The target is a DUF924 domain-containing protein from Gammaproteobacteria, and the sequence used here may be a single domain of it. The site is a largely helical surface with adjoining loops, where aromatic and aliphatic side chains lie among charged and polar ones.

Target sequence: MQYKDVLDFWFNELEVKDWFAKNLDLDEQIRQRFGKLHQSAVQCELYSWREMPEGRLAEIIVLDQFSRNLYRDSAKAFAADALALALAQQAVQLGEDNKLTSEQKSFLYMPICIASPC

Starting design, an 87-residue minibinder: GLSGLSLDEFMKEFMKNFPELVSLLLSGDPSGLEKAKKKLEKLFNLINTYEKNAKKEDEDDEEDEEDDNEFIKYMKAKLRKIQRMLQ

The two are predicted to dock like this:
């Protein structure tokens, strides 16, 4: 599984409504296709993806967004929030966010705590 | 012509303006404060306009309504924290 597979799924296969609408068929598709990848992301095994700005973004999407689809209505949906936040902060510190489009930046920034300069 | 903010149009404008607001806040530059306040106001206006249109169209988007409302609630909470910080 390459980080480009995550980006193609999220930005090209999905429509805007799919990003935030409750859709149990989509949740099952994510579980079947990306469930093992999500386990690897939570265990920090995708560190090689951080060599590219888009790879950093894809890892954050798996941790921040796919967690919501995999653990809907559960506190587990937020268990990776701290890791996703740290990865987003590092990407910003390194200026890697500036290499992304506005749409991509929106998802990179989602984990960032806006009330604090973390 | 004052109505008709679709989900696609709303999300496109939101995804354009939200990262600009966050970038201004992360810069720490005091000269960007008024720009940040204007971006924040624009984002609230986008949400308010979309919510008014969604109320008129509740019956058409019933299966999507719950998750749209959850995202909007989440983002409103974030924007209100920013608003308090900038006061």
């Amino acid at each position: 599984m390459q980080y480009k597979d995550v980006l193609d799924f999220w930005f090209n296969e999905l429509e805007v409504k799919d990003w935030f609408a409750k859709n149990l068929d989509l949740d099952e598709q994510i579980r079947q296709r990306f469930g093992k990848l999500h386990q690897s992301a939570v265990q920090c095994e995708l560190y090689s993806w951080r060599e590219m700005p888009e790879g950093r973004l894809a890892e954050i999407i798996v941790l921040d967004q796919f967690s919501r689809n995999l653990y809907r209505d559960s506190a587990k949906a937020f268990a990776a929030d701290a890791l996703a936040l740290a990865l987003a902060q590092q990407a910003v510190q390194l200026g890697e966010d500036n290499k992304l489009t506005s749409e991509q930046k929106s998802f990179l920034y989602m984990p960032i705590c806006i009330a604090s300069p973390c | 012509g004052l109505s008709g903010l679709s989900l696609d149009e709303f999300m496109k404008e939101f995804m354009k303006n939200f990262p600009e607001l966050v970038s201004l806040l992360l810069s720490g530059d005091p000269s960007g404060l008024e720009k940040a306040k204007k971006k924040l106001e624009k984002l609230f206006n986008l949400i308010n306009t979309y919510e008014k249109n969604a109320k008129k169209e509740d019956e058409d988007d019933e299966e999507d309504e719950e998750d749209d409302n959850e995202f909007i609630k989440y983002m409103k909470a974030k924007l209100r924290k920013i608003q308090r910080m900038l006061q």

All structures, and all verdicts on whether a change strengthens, weakens or preserves binding, are computed rather than measured.

Initially, binder helix 1 runs from target Val16, Lys17 and Phe20 across to Tyr109 and Val92. Helix 3 meets target Phe20, Met110, Ile114 and Ala115, and binder loop residue Asp67 reaches target Ala21 and Lys22. Each variant is built on the template, meaning the best design so far, and all swaps are in the binder.

Together, L7N, L26Y and F71N may leave the binder about as potent as the template in predicted binding. In helix 1, position 7 loses target Lys17, and position 26 trades target Val92 for Ile112. In helix 3, Asn71 still touches target Phe20 and adds hydrogen bonds to Gln65 and the Trp19 backbone. Gains and losses may cancel, and the swaps are not kept.

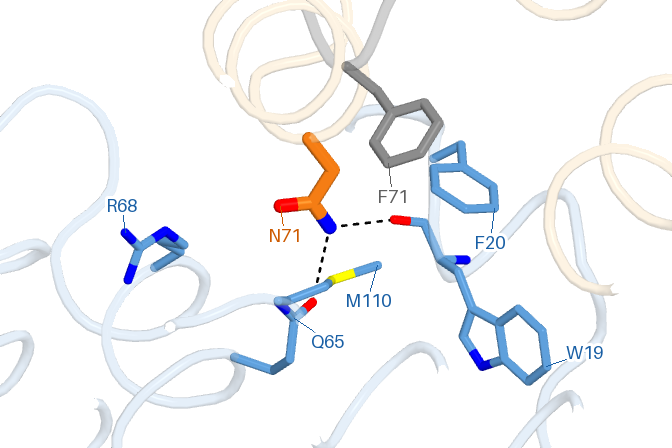
F71N is shown near target Trp19, Phe20 and Gln65, with the old side chain gray, the new one orange and target residues blue. Each close-up shows one of several predicted models, with close polar atoms joined by dashes; the text follows the consensus of the predictions, so the two can differ.

Benchmarked against the template, the S23D, L26I and M75A variant ranks far lower for predicted binding. In the template, Ser23 hydrogen-bonds to target Tyr109, Leu26 rests on target Val92, and Met75 of helix 3 covers target Met110. The variant cannot be placed reliably, so a cost from new charge or lost nonpolar bulk is only an inference.

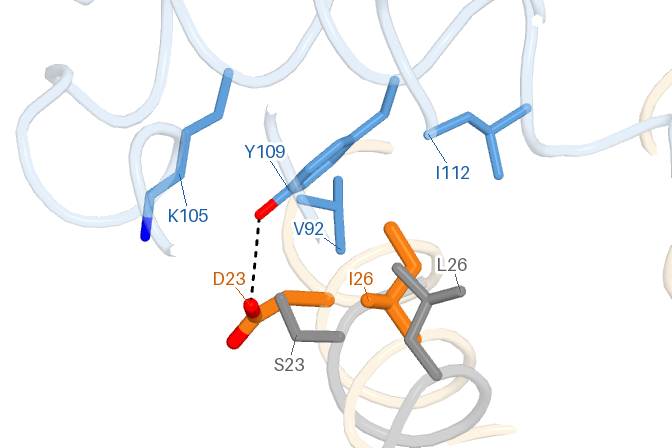
L26I and S23D are shown with target Val92, Lys105, Tyr109 and Ile112.

For binding to the target, combining F71A, K78R and K81F in helix 3 is predicted to be highly beneficial. Lys78 only grazes the target, whereas Arg78 lies against its Met110, Cys113 and Ile114. Position 81 moves from target Ala115 to Ile112 and Cys113, and Ala71 still reaches target Phe20. The binder also shifts, bringing its Phe14 onto target Phe20 and its Lys12 onto target Val16. Better coverage of nonpolar surface plausibly explains the gain, though no swap can be credited alone. This variant becomes the template.

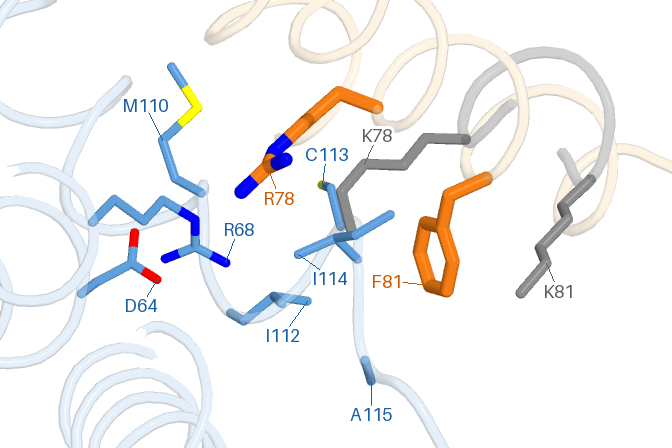
K78R and K81F are shown with target Met110, Ile112, Cys113, Ile114 and Ala115.

D67I with R78H may make the binder far less potent than the template in modelled binding. Ile67 gives up the loop's contact with target Lys22. His78 keeps the arginine's packing partners and hydrogen-bonds to the target Met110 backbone, yet helix 1 loses contacts with target Lys17, Phe20 and Tyr109. Either swap could be responsible.

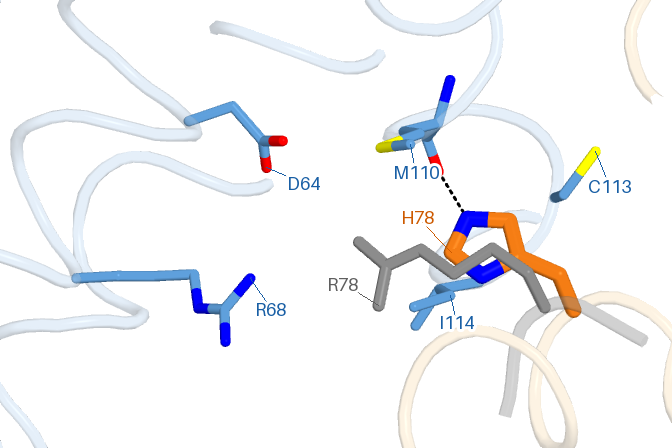
R78H is shown with target Arg68, Met110, Cys113 and Ile114.

Set against the template, the L26R and M75Q variant ranks far lower for computed binding. Binder Leu26 sits on target Val92 and Tyr109, and binder Met75 now leans on target Phe20. Charged or polar replacements probably suit these greasy partners poorly, but there is no dependable model of the variant's complex to confirm it.

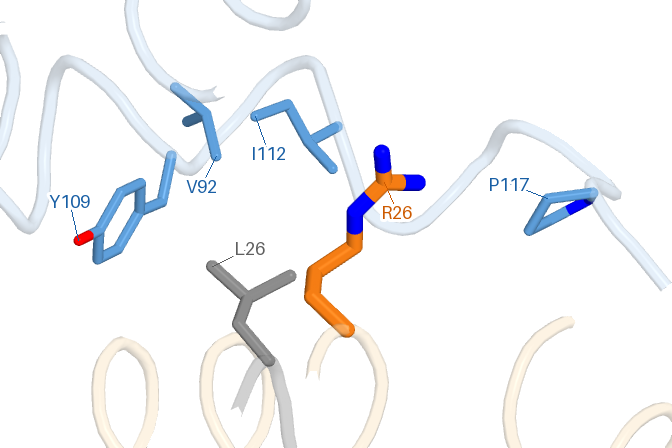
L26R is shown with target Val92, Tyr109 and Ile112.

For target binding, S3D with D8V is predicted to be beneficial. Loop position 3 makes no lasting contact in either form. In helix 1, Asp8 only brushes target Lys17, while Val8 packs against it, presumably using the hydrocarbon stem of the lysine. That makes D8V the likelier contributor. Although binder Arg78 loses target Ile114, both swaps enter the template.

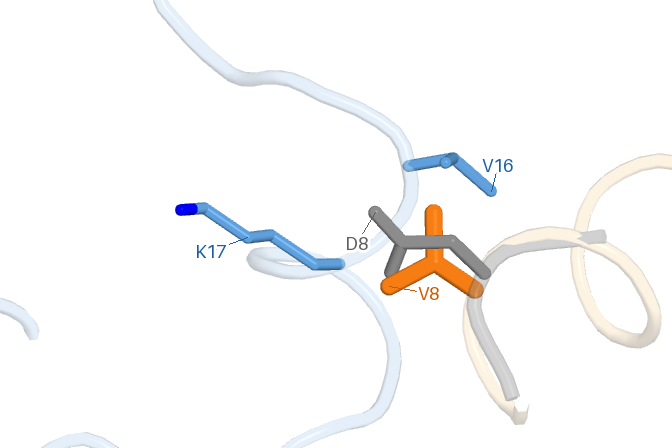
D8V is shown with target Val16 and Lys17.

D67I and K73D are predicted to render the binder far less potent than the template. Ile67 hardly reaches target Lys22, against which Asp67 packs, while position 73 in helix 3 stays off the interface. New polar contacts appear, including a salt bridge from binder Asp68 to target Arg72, but helix 1 again loses packing on target Lys17 and Phe20.

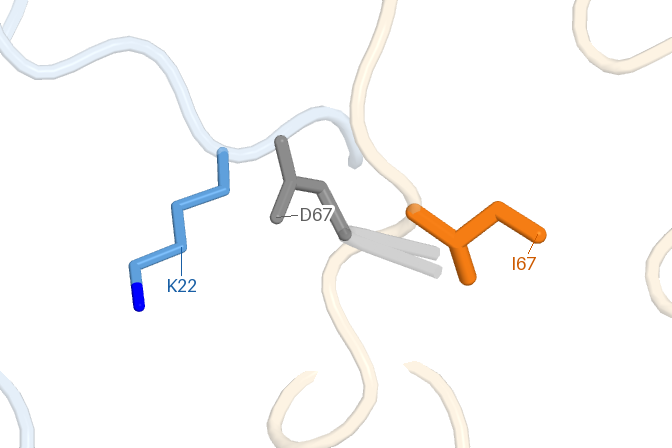
D67I is shown with target Lys22.

Compared with the template, the N17I and K73D variant ranks about equally for predicted binding and is not kept. Neither position 17 in helix 1 nor position 73 engages the target steadily, before or after. Since K73D is tolerated here, D67I probably caused the preceding loss, perhaps because an acidic residue better suits the surroundings of target Lys22.

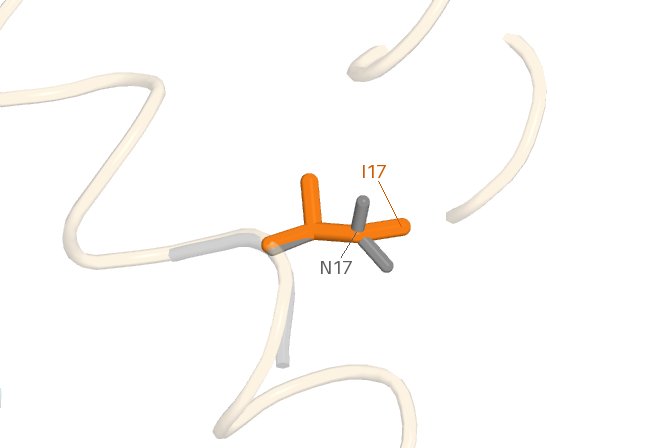
N17I is shown, with no target residue close enough to draw.

For modelled binding, D58G with E66K is essentially inconsequential. Both are loop positions without a stable target partner in either form, which may be why these acidic side chains are dispensable. The template stands.

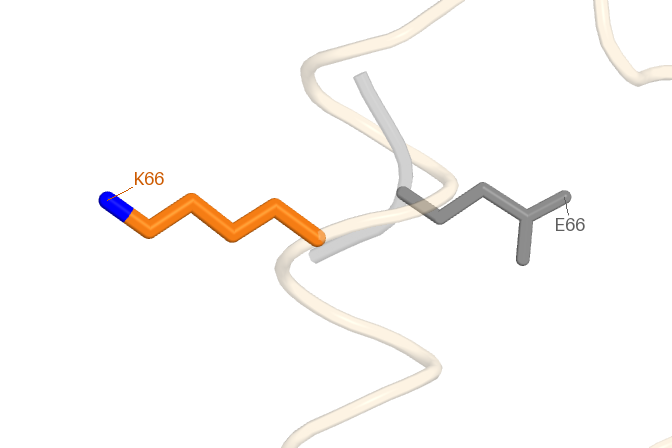
E66K is shown, with no target residue within drawing range.

F18L and F81L may leave the binder much less potent than the template in predicted binding. Phe18 in helix 1 nestles among target Ser106, Tyr109, Met110 and Cys113, and binder Phe81 also touches that cysteine. Leucine is nonpolar too, but may not fill the space of these rings. With no trustworthy placement for the variant, this remains conjecture.

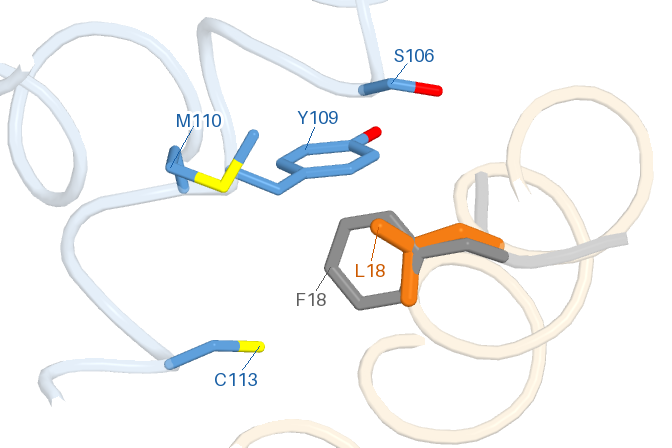
F18L is shown with target Ser106, Tyr109, Met110 and Cys113.

Benchmarked against the template, the S6T, G32A and E59L variant ranks about level for computed binding. None of these loop residues, old or new, holds onto the target. A salt bridge appears between binder Glu70 and target Arg68 without evident benefit, and the swaps are dropped.

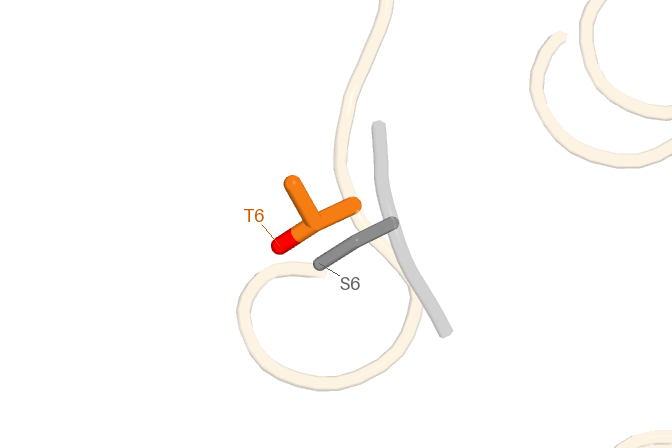
S6T is shown, with no target residue near enough to include.

For binding to the target, M11F with R78A is predicted to be very harmful. In helix 1, Phe11 retains the methionine's contacts with target Val16 and Phe20 but loses Lys17. Binder Arg78 packs against target Met110 and Cys113 and hydrogen-bonds to their backbones, whereas alanine skims them and has no side-chain donor. Both losses may contribute.

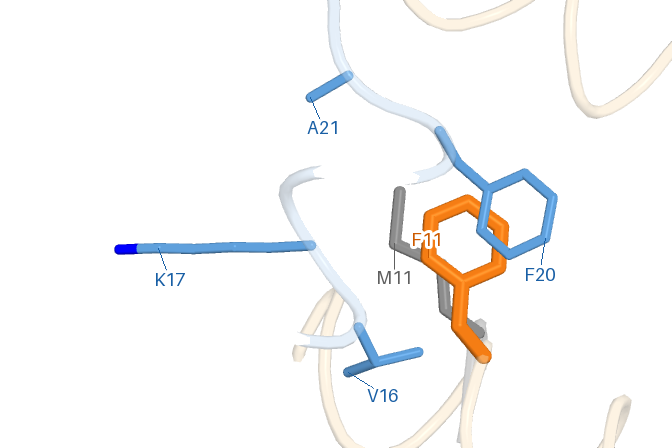
M11F is shown with target Val16, Lys17, Phe20 and Ala21.

S6T, G32A and D58G are expected to leave the binder about as potent as the template. These loop positions again lack steady target contacts before and after, consistent with their earlier tolerance. The template is unchanged.

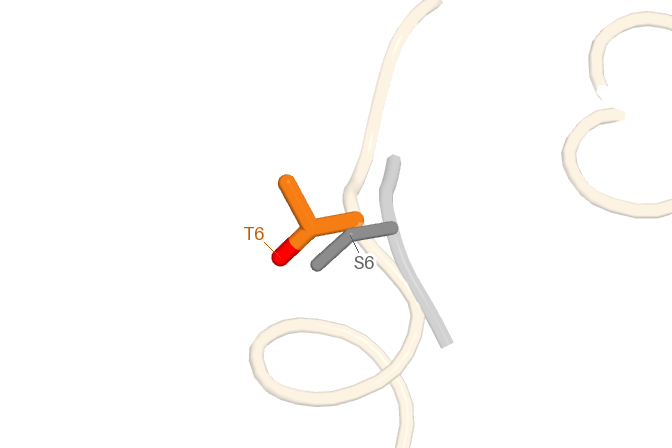
S6T is shown in this variant, with the target too distant to draw.

Relative to the template, the P19A, Y74T and R78L variant ranks far lower for predicted binding. Pro19 in helix 1 contacts target Ser102 and Tyr109. Tyr74 in helix 3 lies against target Phe20, Arg68 and Met110 and hydrogen-bonds to Gln65. Threonine lacks that reach, and leucine cannot supply the hydrogen bonds of binder Arg78. No credible bound arrangement emerges, so the blame cannot be divided.

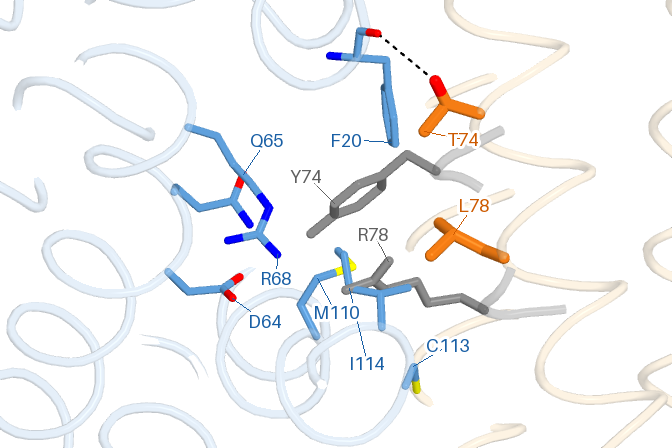
R78L and Y74T are shown with target Phe20, Gln65, Arg68, Met110 and Cys113.

For computed binding, Y74T with R80M is strongly harmful. Thr74 keeps none of the tyrosine's steady contacts, while position 80 in helix 3 has none in either form. Binder Phe14 and Phe18 also part from target Phe20 and Tyr109, respectively. Loss of the tyrosine, with its ring for packing and hydroxyl for hydrogen bonding, is the likelier cause.

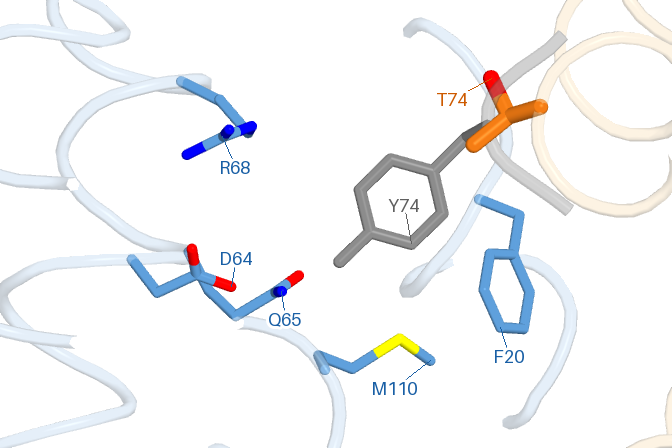
Y74T is shown with target Phe20, Gln65, Arg68 and Met110.

V8Y, M15Y and M75I may render the binder far less potent than the template in modelled binding. Met15 in helix 1 fits among target Trp19, Phe20, Glu103, Ser106 and Phe107, while binder Val8 and Met75 touch target Lys17 and Phe20, respectively. Rigid or branched side chains may fit poorly where methionine can bend, but the variant's placement is too uncertain to tell.

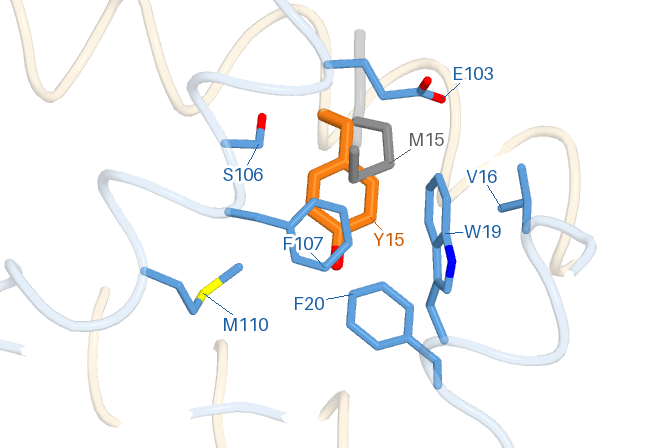
M15Y is shown with target Trp19, Phe20, Glu103, Ser106 and Phe107.

Against the template, the M11V and V22I variant ranks far lower for predicted binding. In helix 1, position 11 exchanges target Lys17 for Trp19, and position 22 keeps target Tyr109 but loses Cys113. The binder shifts, taking its Lys12 off target Val16 and its Phe14 off target Phe20. Both swaps stay nonpolar, suggesting that shape matters along this helix.

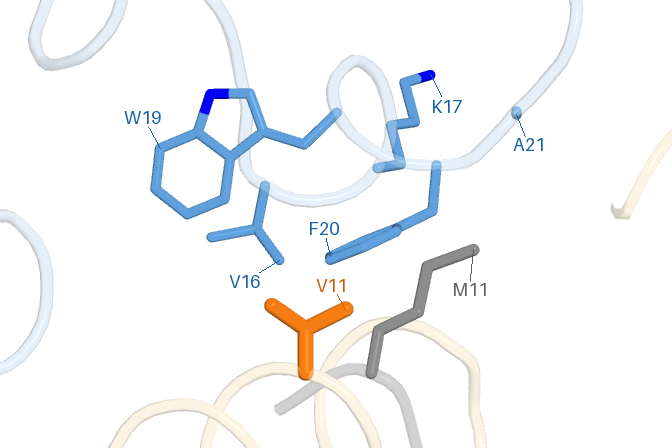
M11V is shown with target Val16, Lys17, Trp19 and Phe20.

The best design overall carries S3D, D8V, F71A, K78R and K81F. It ranks far above the start for predicted binding, and its interface is modelled with confidence.

Final sequence: GLDGLSLVEFMKEFMKNFPELVSLLLSGDPSGLEKAKKKLEKLFNLINTYEKNAKKEDEDDEEDEEDDNEAIKYMKARLRFIQRMLQ

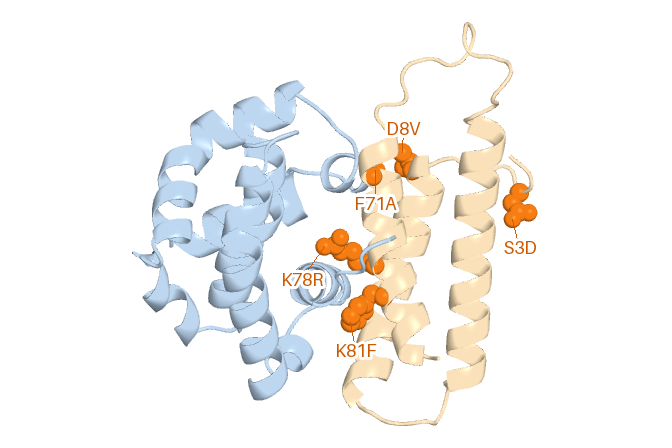
The final complex is shown with the target pale blue, the binder pale orange and side chains that differ from the start as orange spheres.

The predictions favor a binder whose helices closely cover target Phe20, Tyr109, Met110 and Cys113. On helix 1, that means valine at 8, flexible methionines at 11 and 15, phenylalanines at 14 and 18, and nonpolar Pro19, Val22 and Leu26, with Ser23 hydrogen-bonding to target Tyr109. On helix 3, they favor tyrosine at 74 and arginine at 78, each combining packing with hydrogen bonding, alongside Ala71, Met75 and an aromatic residue at 81. The binder loop is best left with aspartate at 67.

Because swaps came in groups, these individual preferences are inferences. The predictions argue against isoleucine at 67, shortening the side chains at 74 or 78, replacing the interface methionines, and assuming that one nonpolar residue can stand in for another. Variants confined to positions away from the target make little predicted difference.